Substitutions in a minibinder against a DUF2829 domain-containing protein

The target is a DUF2829 domain-containing protein from the Rhizobium/Agrobacterium group. The site of interest spans aromatic side chains on its strands, a largely hydrophobic helix near its C-terminus, and neighbouring loops.

Target sequence: MAERQKTFGEALEALMGGQCVRRAGWNGKGMFVYRHVFAPAAVPGIVLDGSAVSFASTFVLFTAQKVHQPGWNASQPDMHATDWEILSAVDILASQV

Starting sequence of the 63-residue helical binder: ESFEEIVDAGFRAYMHWLSEGIDDREVFSQLLLPAARAAYGPNAEREYQELKRRVYELAEAAQ

Here is the predicted structure of the unmutated complex.
Amino acid sequence: MAERQKTFGEALEALMGGQCVRRAGWNGKGMFVYRHVFAPAAVPGIVLDGSAVSFASTFVLFTAQKVHQPGWNASQPDMHATDWEILSAVDILASQV
Amino acid sequence: ESFEEIVDAGFRAYMHWLSEGIDDREVFSQLLLPAARAAYGPNAEREYQELKRRVYELAEAAQ
């Protein structure tokens, strides 16, 4: 069940807990943000002995063009908003119809 | 939300994306995988594969 009318602080807590969030006021259909945690991996040409590299996590915006865009940053309006929603799997899927 | 509710919602979204001409492999990776992770965590590979299988079965039955 979707949780609505959340503050940015509540949305950020949900993101850090692995949930997806969106603002009710966003005009792009089906957009949401989630946190992606990278598995360590070798990076050819950077670490010559084949050792895995650790990566910092990132927030990712799923755009209206159905693109997973890493590096989402909250804007000042996003940080002050109280229309954040925490999405269930059903909410994510329903938003794409 | 139950797994069956997710399957049903996934089937409707799958059929909608297909109706817009999106390749079914993209629907699985771009829509069903994120949904499985939202419900079952970042390591939800088994749940994703089962969701994919169940949505495909519904799509076949709808023909």

All structures and outcomes here are computed predictions, not measurements. Substitutions are always in the binder, and each mutant is compared with its parent, the best design up to that point.

The first mutant combines E1M and L31A. The binder's N-terminal E1 hydrogen-bonds to target S88 and the backbone of A89 and V90, while L31, in helix 2, rests on target L93 and Q96. The predicted interaction is weakened, and the parent is kept. No reliable bound arrangement emerges. Losing a polar anchor or shrinking a hydrophobic side chain could each be responsible.

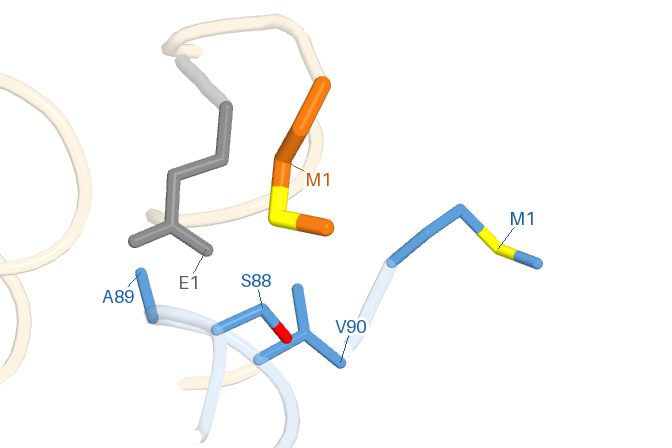
E1M near target S88, A89 and V90, with the old side chain gray, the new one orange and target residues blue. These views use one predicted model apiece and draw its polar contacts as dashes; the text follows the consensus of the predictions, so the two can differ.

P42L changes a proline in the loop after helix 2 that has no persistent contact with the target. Predicted binding is far better than the parent's, and this mutant becomes the parent. L42 lies against target G17 and G18. Elsewhere, the backbone of binder V27 gains a hydrogen bond to target H68, and binder L31 leaves target L93 for F32 and F62. Leucine may cover the exposed glycines, or removing proline may let helix 2 settle differently.

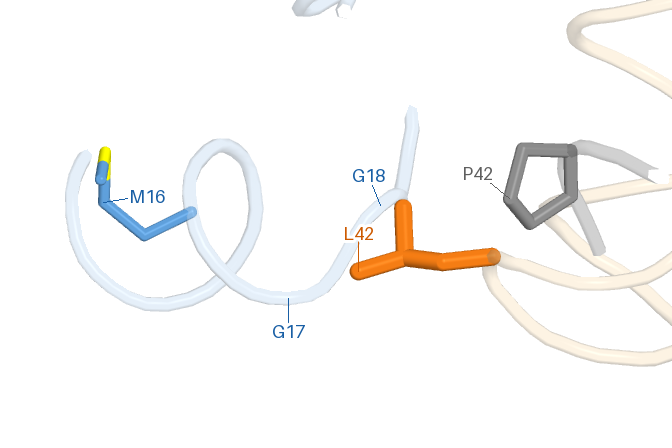
P42L with target M16, G17 and G18.

G10L and H16N both lie in helix 1, where G10 grazes target L93 and H16 rests on target V97. The mutant is predicted to perform far worse and is set aside. L10 packs against L93, and N16 adds a hydrogen bond to the target's Q96 backbone. Despite further polar contacts, including a salt bridge from binder E20 to target K66, V27 loses its bond to H68 and L31 leaves F32 and F62. Added bulk at position 10 may displace helix 2, though the substitutions are not separated here.

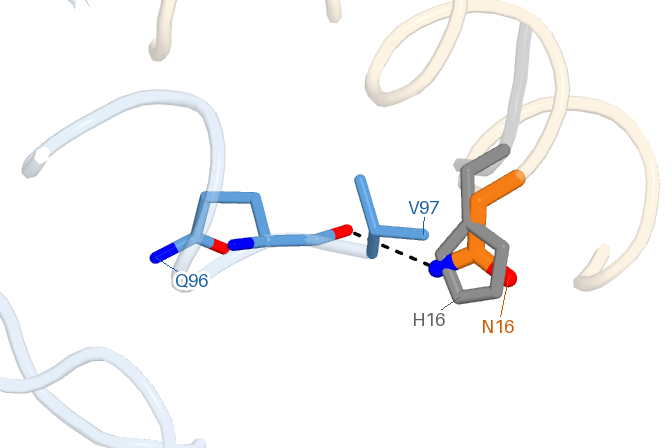
H16N with target Q96 and V97.

F28Y and L31Y place tyrosines in helix 2. F28 only brushes target L93, whereas L31 sits among target F32, F62, H68 and Q96. This mutant probably binds far more loosely, so the parent stays. Y28 remains marginal. Y31 hydrogen-bonds to the backbone of target I92 and L93 but does not touch H68, and the V27 bond to H68 disappears. The larger ring may fit poorly, although a contribution from Y28 cannot be excluded.

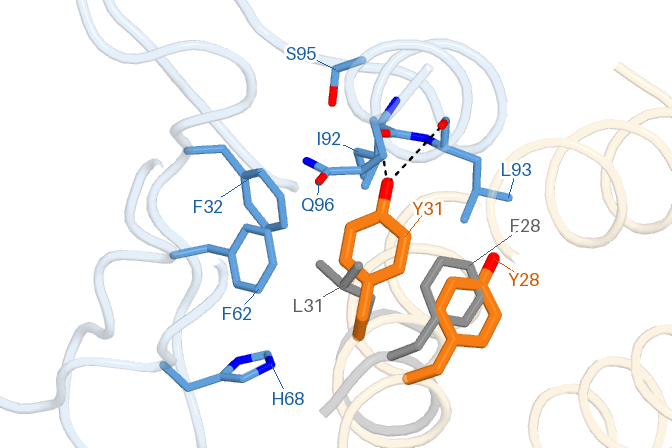
L31Y and F28Y with target F32, F62, H68, I92, L93 and Q96.

D8E lengthens an acidic residue in helix 1 that makes no lasting target contact. The modelled interaction is greatly weakened, and the substitution is dropped. E8 also stays clear of the target, yet the V27 bond to H68 and the packing of L31 on F32 and F62 are lost. Local contacts do not explain this result.

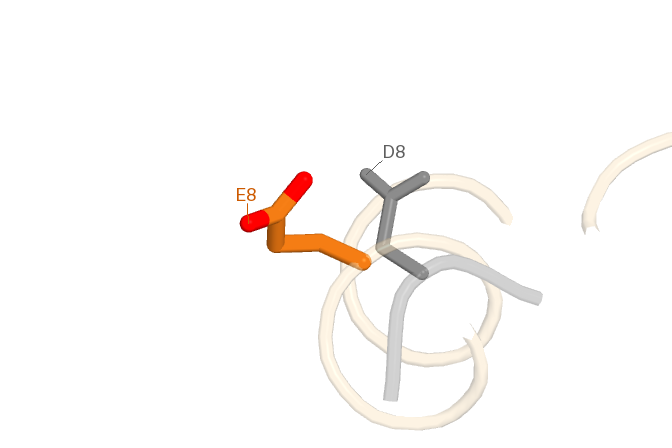
D8E, with no target residue close enough to be drawn.

A9M enlarges a helix 1 alanine that packs against target V90 and L93. Computed binding is far worse than that of the parent, which is retained. M9 keeps those neighbours and reaches target A94, but V27 and L31 suffer the same losses as with D8E. A long side chain here plausibly holds the binder away from the target's strands.

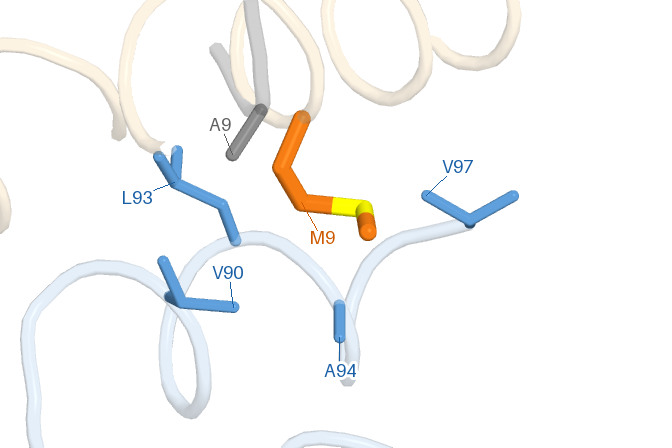
A9M with target V90, L93, A94 and V97.

P34N and K52R are made together. Binder P34, in helix 2, touches target Y34, while K52, in helix 3, has no regular partner on the target. The mutant is predicted to perform far better and becomes the parent, now carrying P42L, P34N and K52R. N34 contacts target C20 as well as Y34, binder V27 packs on target H68, and binder Q30 reaches target Y34. R52 makes no stable contact. Proline lacks the backbone NH used in helical hydrogen bonding, so its removal may help helix 2 lie along the strands, but neither substitution is tested alone.

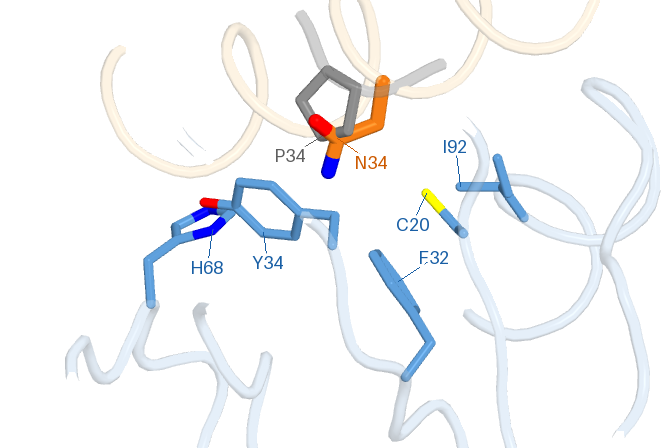
P34N with target C20, F32, Y34, H68 and I92.

R12D and A38R alter a helix 1 arginine that skims target V97 and a helix 2 alanine resting on target A89. Binding is probably indistinguishable from that of the parent, which stays. D12 remains peripheral. R38 hydrogen-bonds to target Q19 and the L87 backbone and packs against S88, A89 and I92, while binder L42 leaves the target's glycines. These gains and losses may cancel.

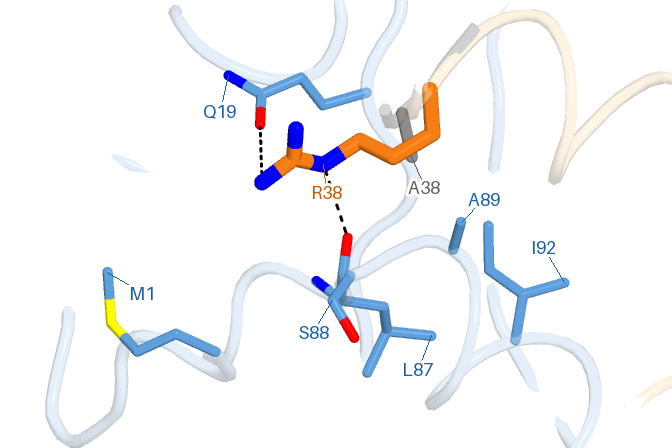
A38R with target Q19, L87, S88, A89 and I92.

I22L changes a residue in the loop between helices 1 and 2 that only just reaches target K66. The predicted interaction is preserved, and the parent is unchanged. L22 is equally distant, suggesting that side-chain branching matters little at this edge.

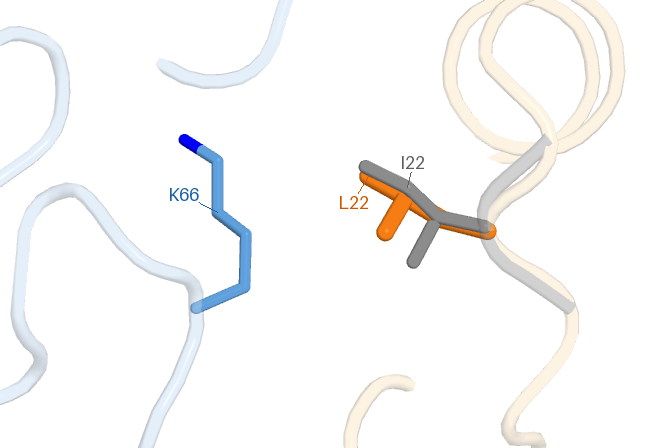
I22L with target K66.

W17L replaces a helix 1 tryptophan that packs against target F62, K66 and Q96 and hydrogen-bonds to Q96. Expected binding is on par with the parent's, and the substitution is not adopted. L17 touches only K66, and binder L31 loses Q96, but binder F28 now meets target L93 and binder N34 meets target F32. The large ring seems dispensable, perhaps because helix 2 compensates.

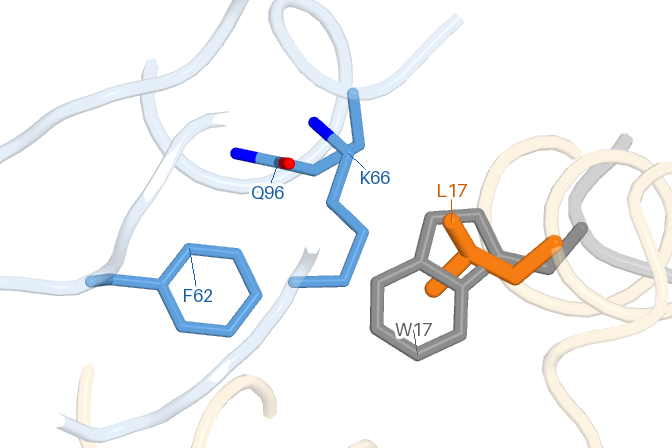
W17L with target F62, K66 and Q96.

E1D shortens the glutamate that hydrogen-bonds to target S88 and the A89 and V90 backbone. In the prediction, the mutant performs on par with the parent, which is kept. D1 preserves these bonds, though it no longer packs on A89. Either carboxylate can apparently accept hydrogen bonds at the start of the target's helix, where backbone NH groups typically lack partners.

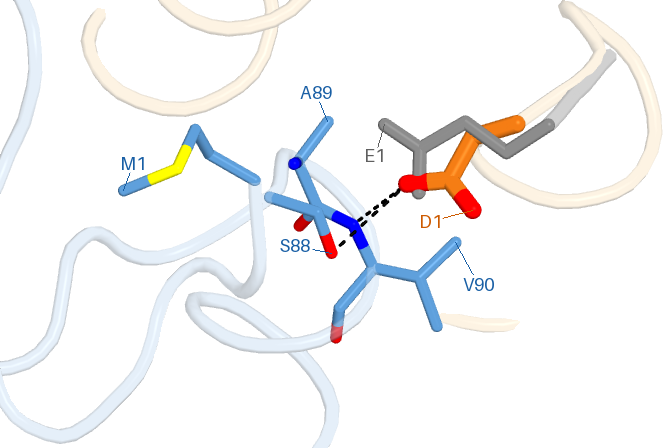
E1D with target M1, S88, A89 and V90.

A39L enlarges a helix 2 alanine in glancing contact with target A89. The mutant probably binds about as tightly as the parent and does not replace it. L39 comes no closer, and only minor packing changes occur elsewhere. The added bulk presumably lies outside the interface.

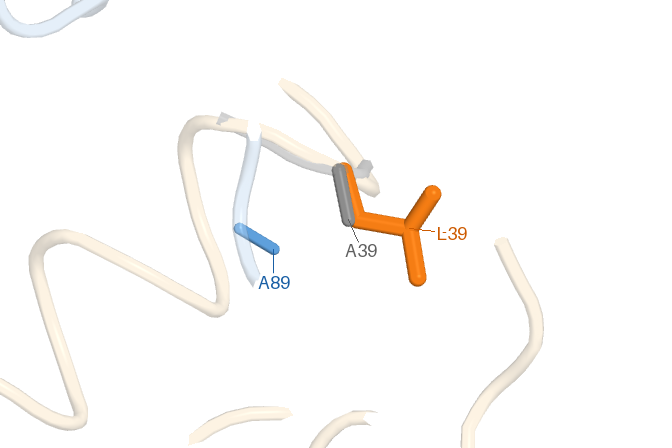
A39L with target A89.

E1D is next paired with A13N. E1 bonds to target S88, A89 and V90, while A13, in helix 1, lightly touches target L93, Q96 and V97. The computed interaction is weakened, and the parent stands. D1 loses the bond to A89. N13 hydrogen-bonds to the L93 backbone, but binder A9 leaves L93 and binder W17 leaves Q96. Since E1D alone is neutral, A13N is the likelier cause, perhaps by wedging the helices of binder and target apart.

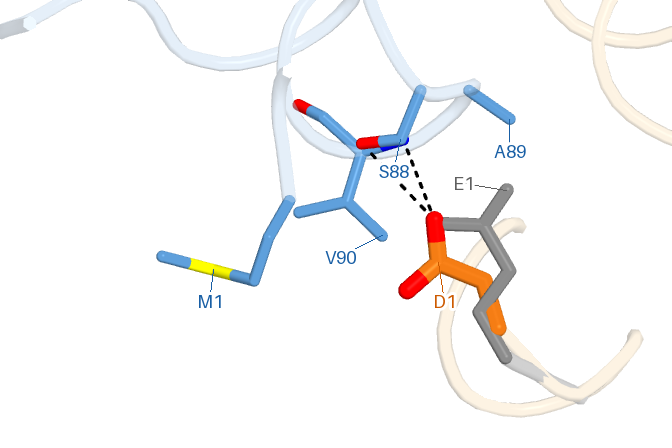
E1D with target M1, S88, A89 and V90.

H16Y exchanges the helix 1 ring that rests on target V97. Predicted binding matches that of the parent, which remains in place. Y16 makes the same contact, and the larger ring apparently finds nothing more to grip at the target's C-terminus.

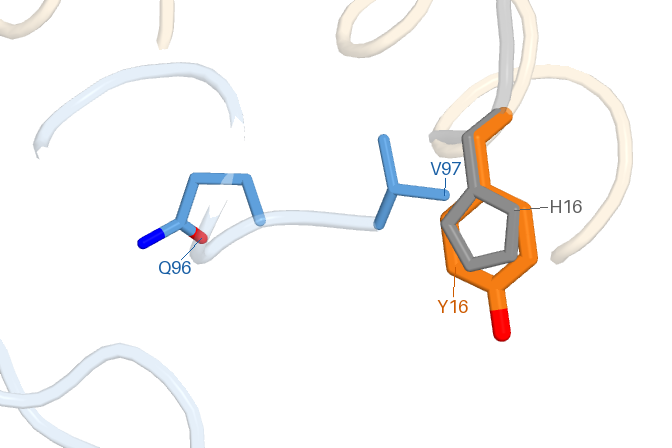
H16Y with target Q96 and V97.

A9L and Q30H affect different helices. A9 packs against target V90 and L93, and Q30, in helix 2, against target Y34 and H68. The mutant is predicted to perform far worse and is discarded. It has no dependable modelled position on the target. Crowding at position 9 would agree with the A9M result, but Q30H may also contribute.

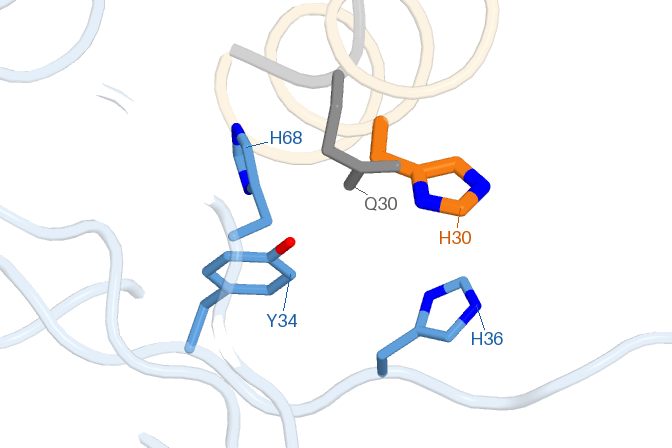
Q30H with target Y34, H36 and H68.

H16N and I22L are combined, replacing the histidine on target V97 and the isoleucine at the fringe of target K66. Binding is probably no different from the parent's, and neither is carried forward. N16 again bonds to the Q96 backbone, L22 stays marginal, and binder V27 loses target F62. This tolerance of asparagine points to G10L as the cause of the earlier G10L/H16N loss, although the parents differ.

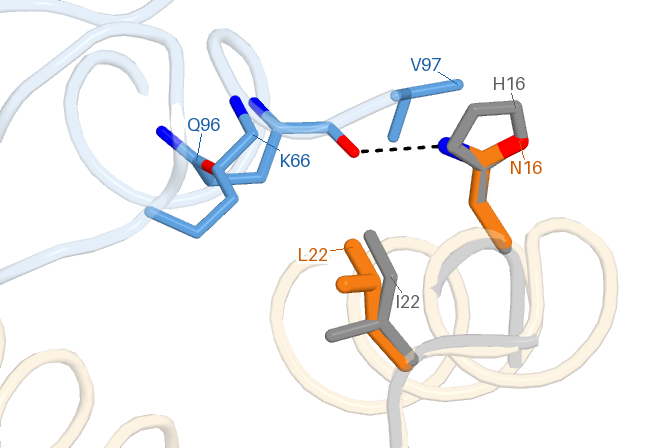
H16N and I22L with target K66, Q96 and V97.

H16F and L42D replace the histidine on target V97 and the loop leucine on target G17 and G18. The modelled interaction is preserved, and the parent is retained. F16 still touches V97, whereas D42 has no consistent target contact. Unless F16 compensates, the glycine contacts are worth little, and P42L may have helped mainly by removing proline.

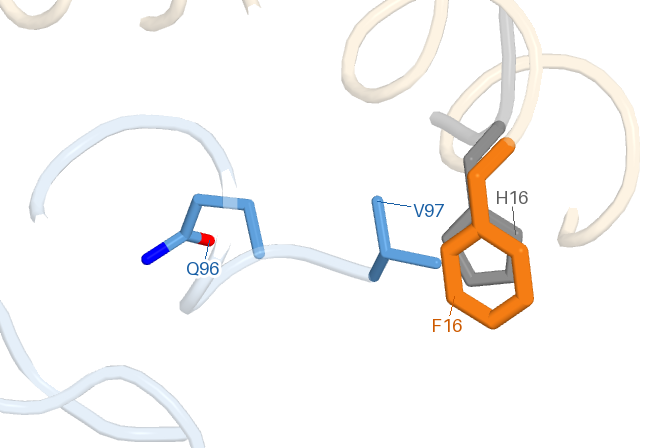
H16F with target Q96 and V97.

A9D puts a charge in place of the alanine against target V90 and L93. Predicted binding is far worse than the parent's, and the substitution is rejected. D9 touches only L93, and binder E1 loses its bonds to target S88 and A89. A carboxylate is both larger than a methyl group and costly to bury, so it likely suits this snug, nonpolar spot poorly.

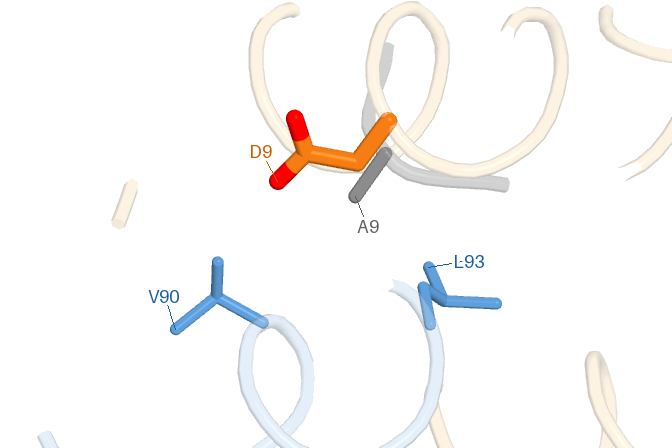
A9D with target V90 and L93.

The best design overall carries P34N, P42L and K52R. It has a confidently modelled interface and is predicted to bind far better than the starting design.

Final sequence: ESFEEIVDAGFRAYMHWLSEGIDDREVFSQLLLNAARAAYGLNAEREYQELRRRVYELAEAAQ

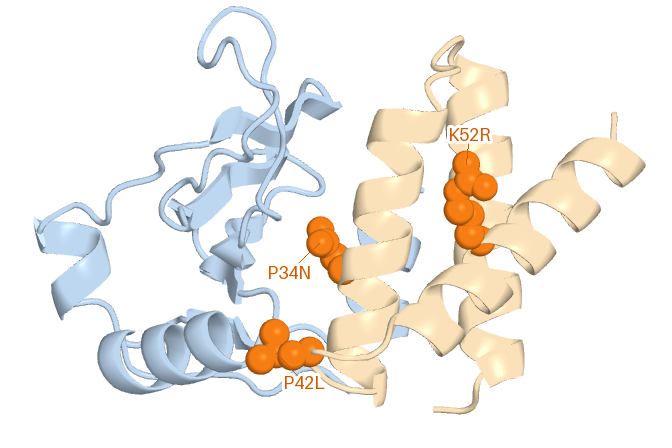
The final complex, with the target pale blue, the binder pale orange and side chains that differ from the start shown as orange spheres.

The predictions favor a binder whose helix 2 lies closely along the target's strands. Binder V27 packs on target F62 and H68, with a backbone hydrogen bond to H68, and binder Q30 and N34 cover target Y34. A medium-sized hydrophobic residue at position 31 fits among target F32, F62, H68 and Q96; mutants with alanine or tyrosine there fare worse, though each carries another substitution. Both predicted gains accompany removal of a proline, at position 34 or 42.

Against the target's C-terminal helix, the predictions favor glutamate or aspartate at binder position 1, bonding to S88, A89 and V90, and alanine at position 9, facing V90 and L93. Positions 10 and 13 probably need to stay small too, and position 8 prefers aspartate to glutamate for unclear reasons. Positions 12, 16, 17, 22, 38 and 39 tolerate the replacements tried without predicted gain. The things to avoid are bulk or charge facing target V90 and L93, and extra contacts that come at the expense of helix 2's hold on target F32, F62 and H68.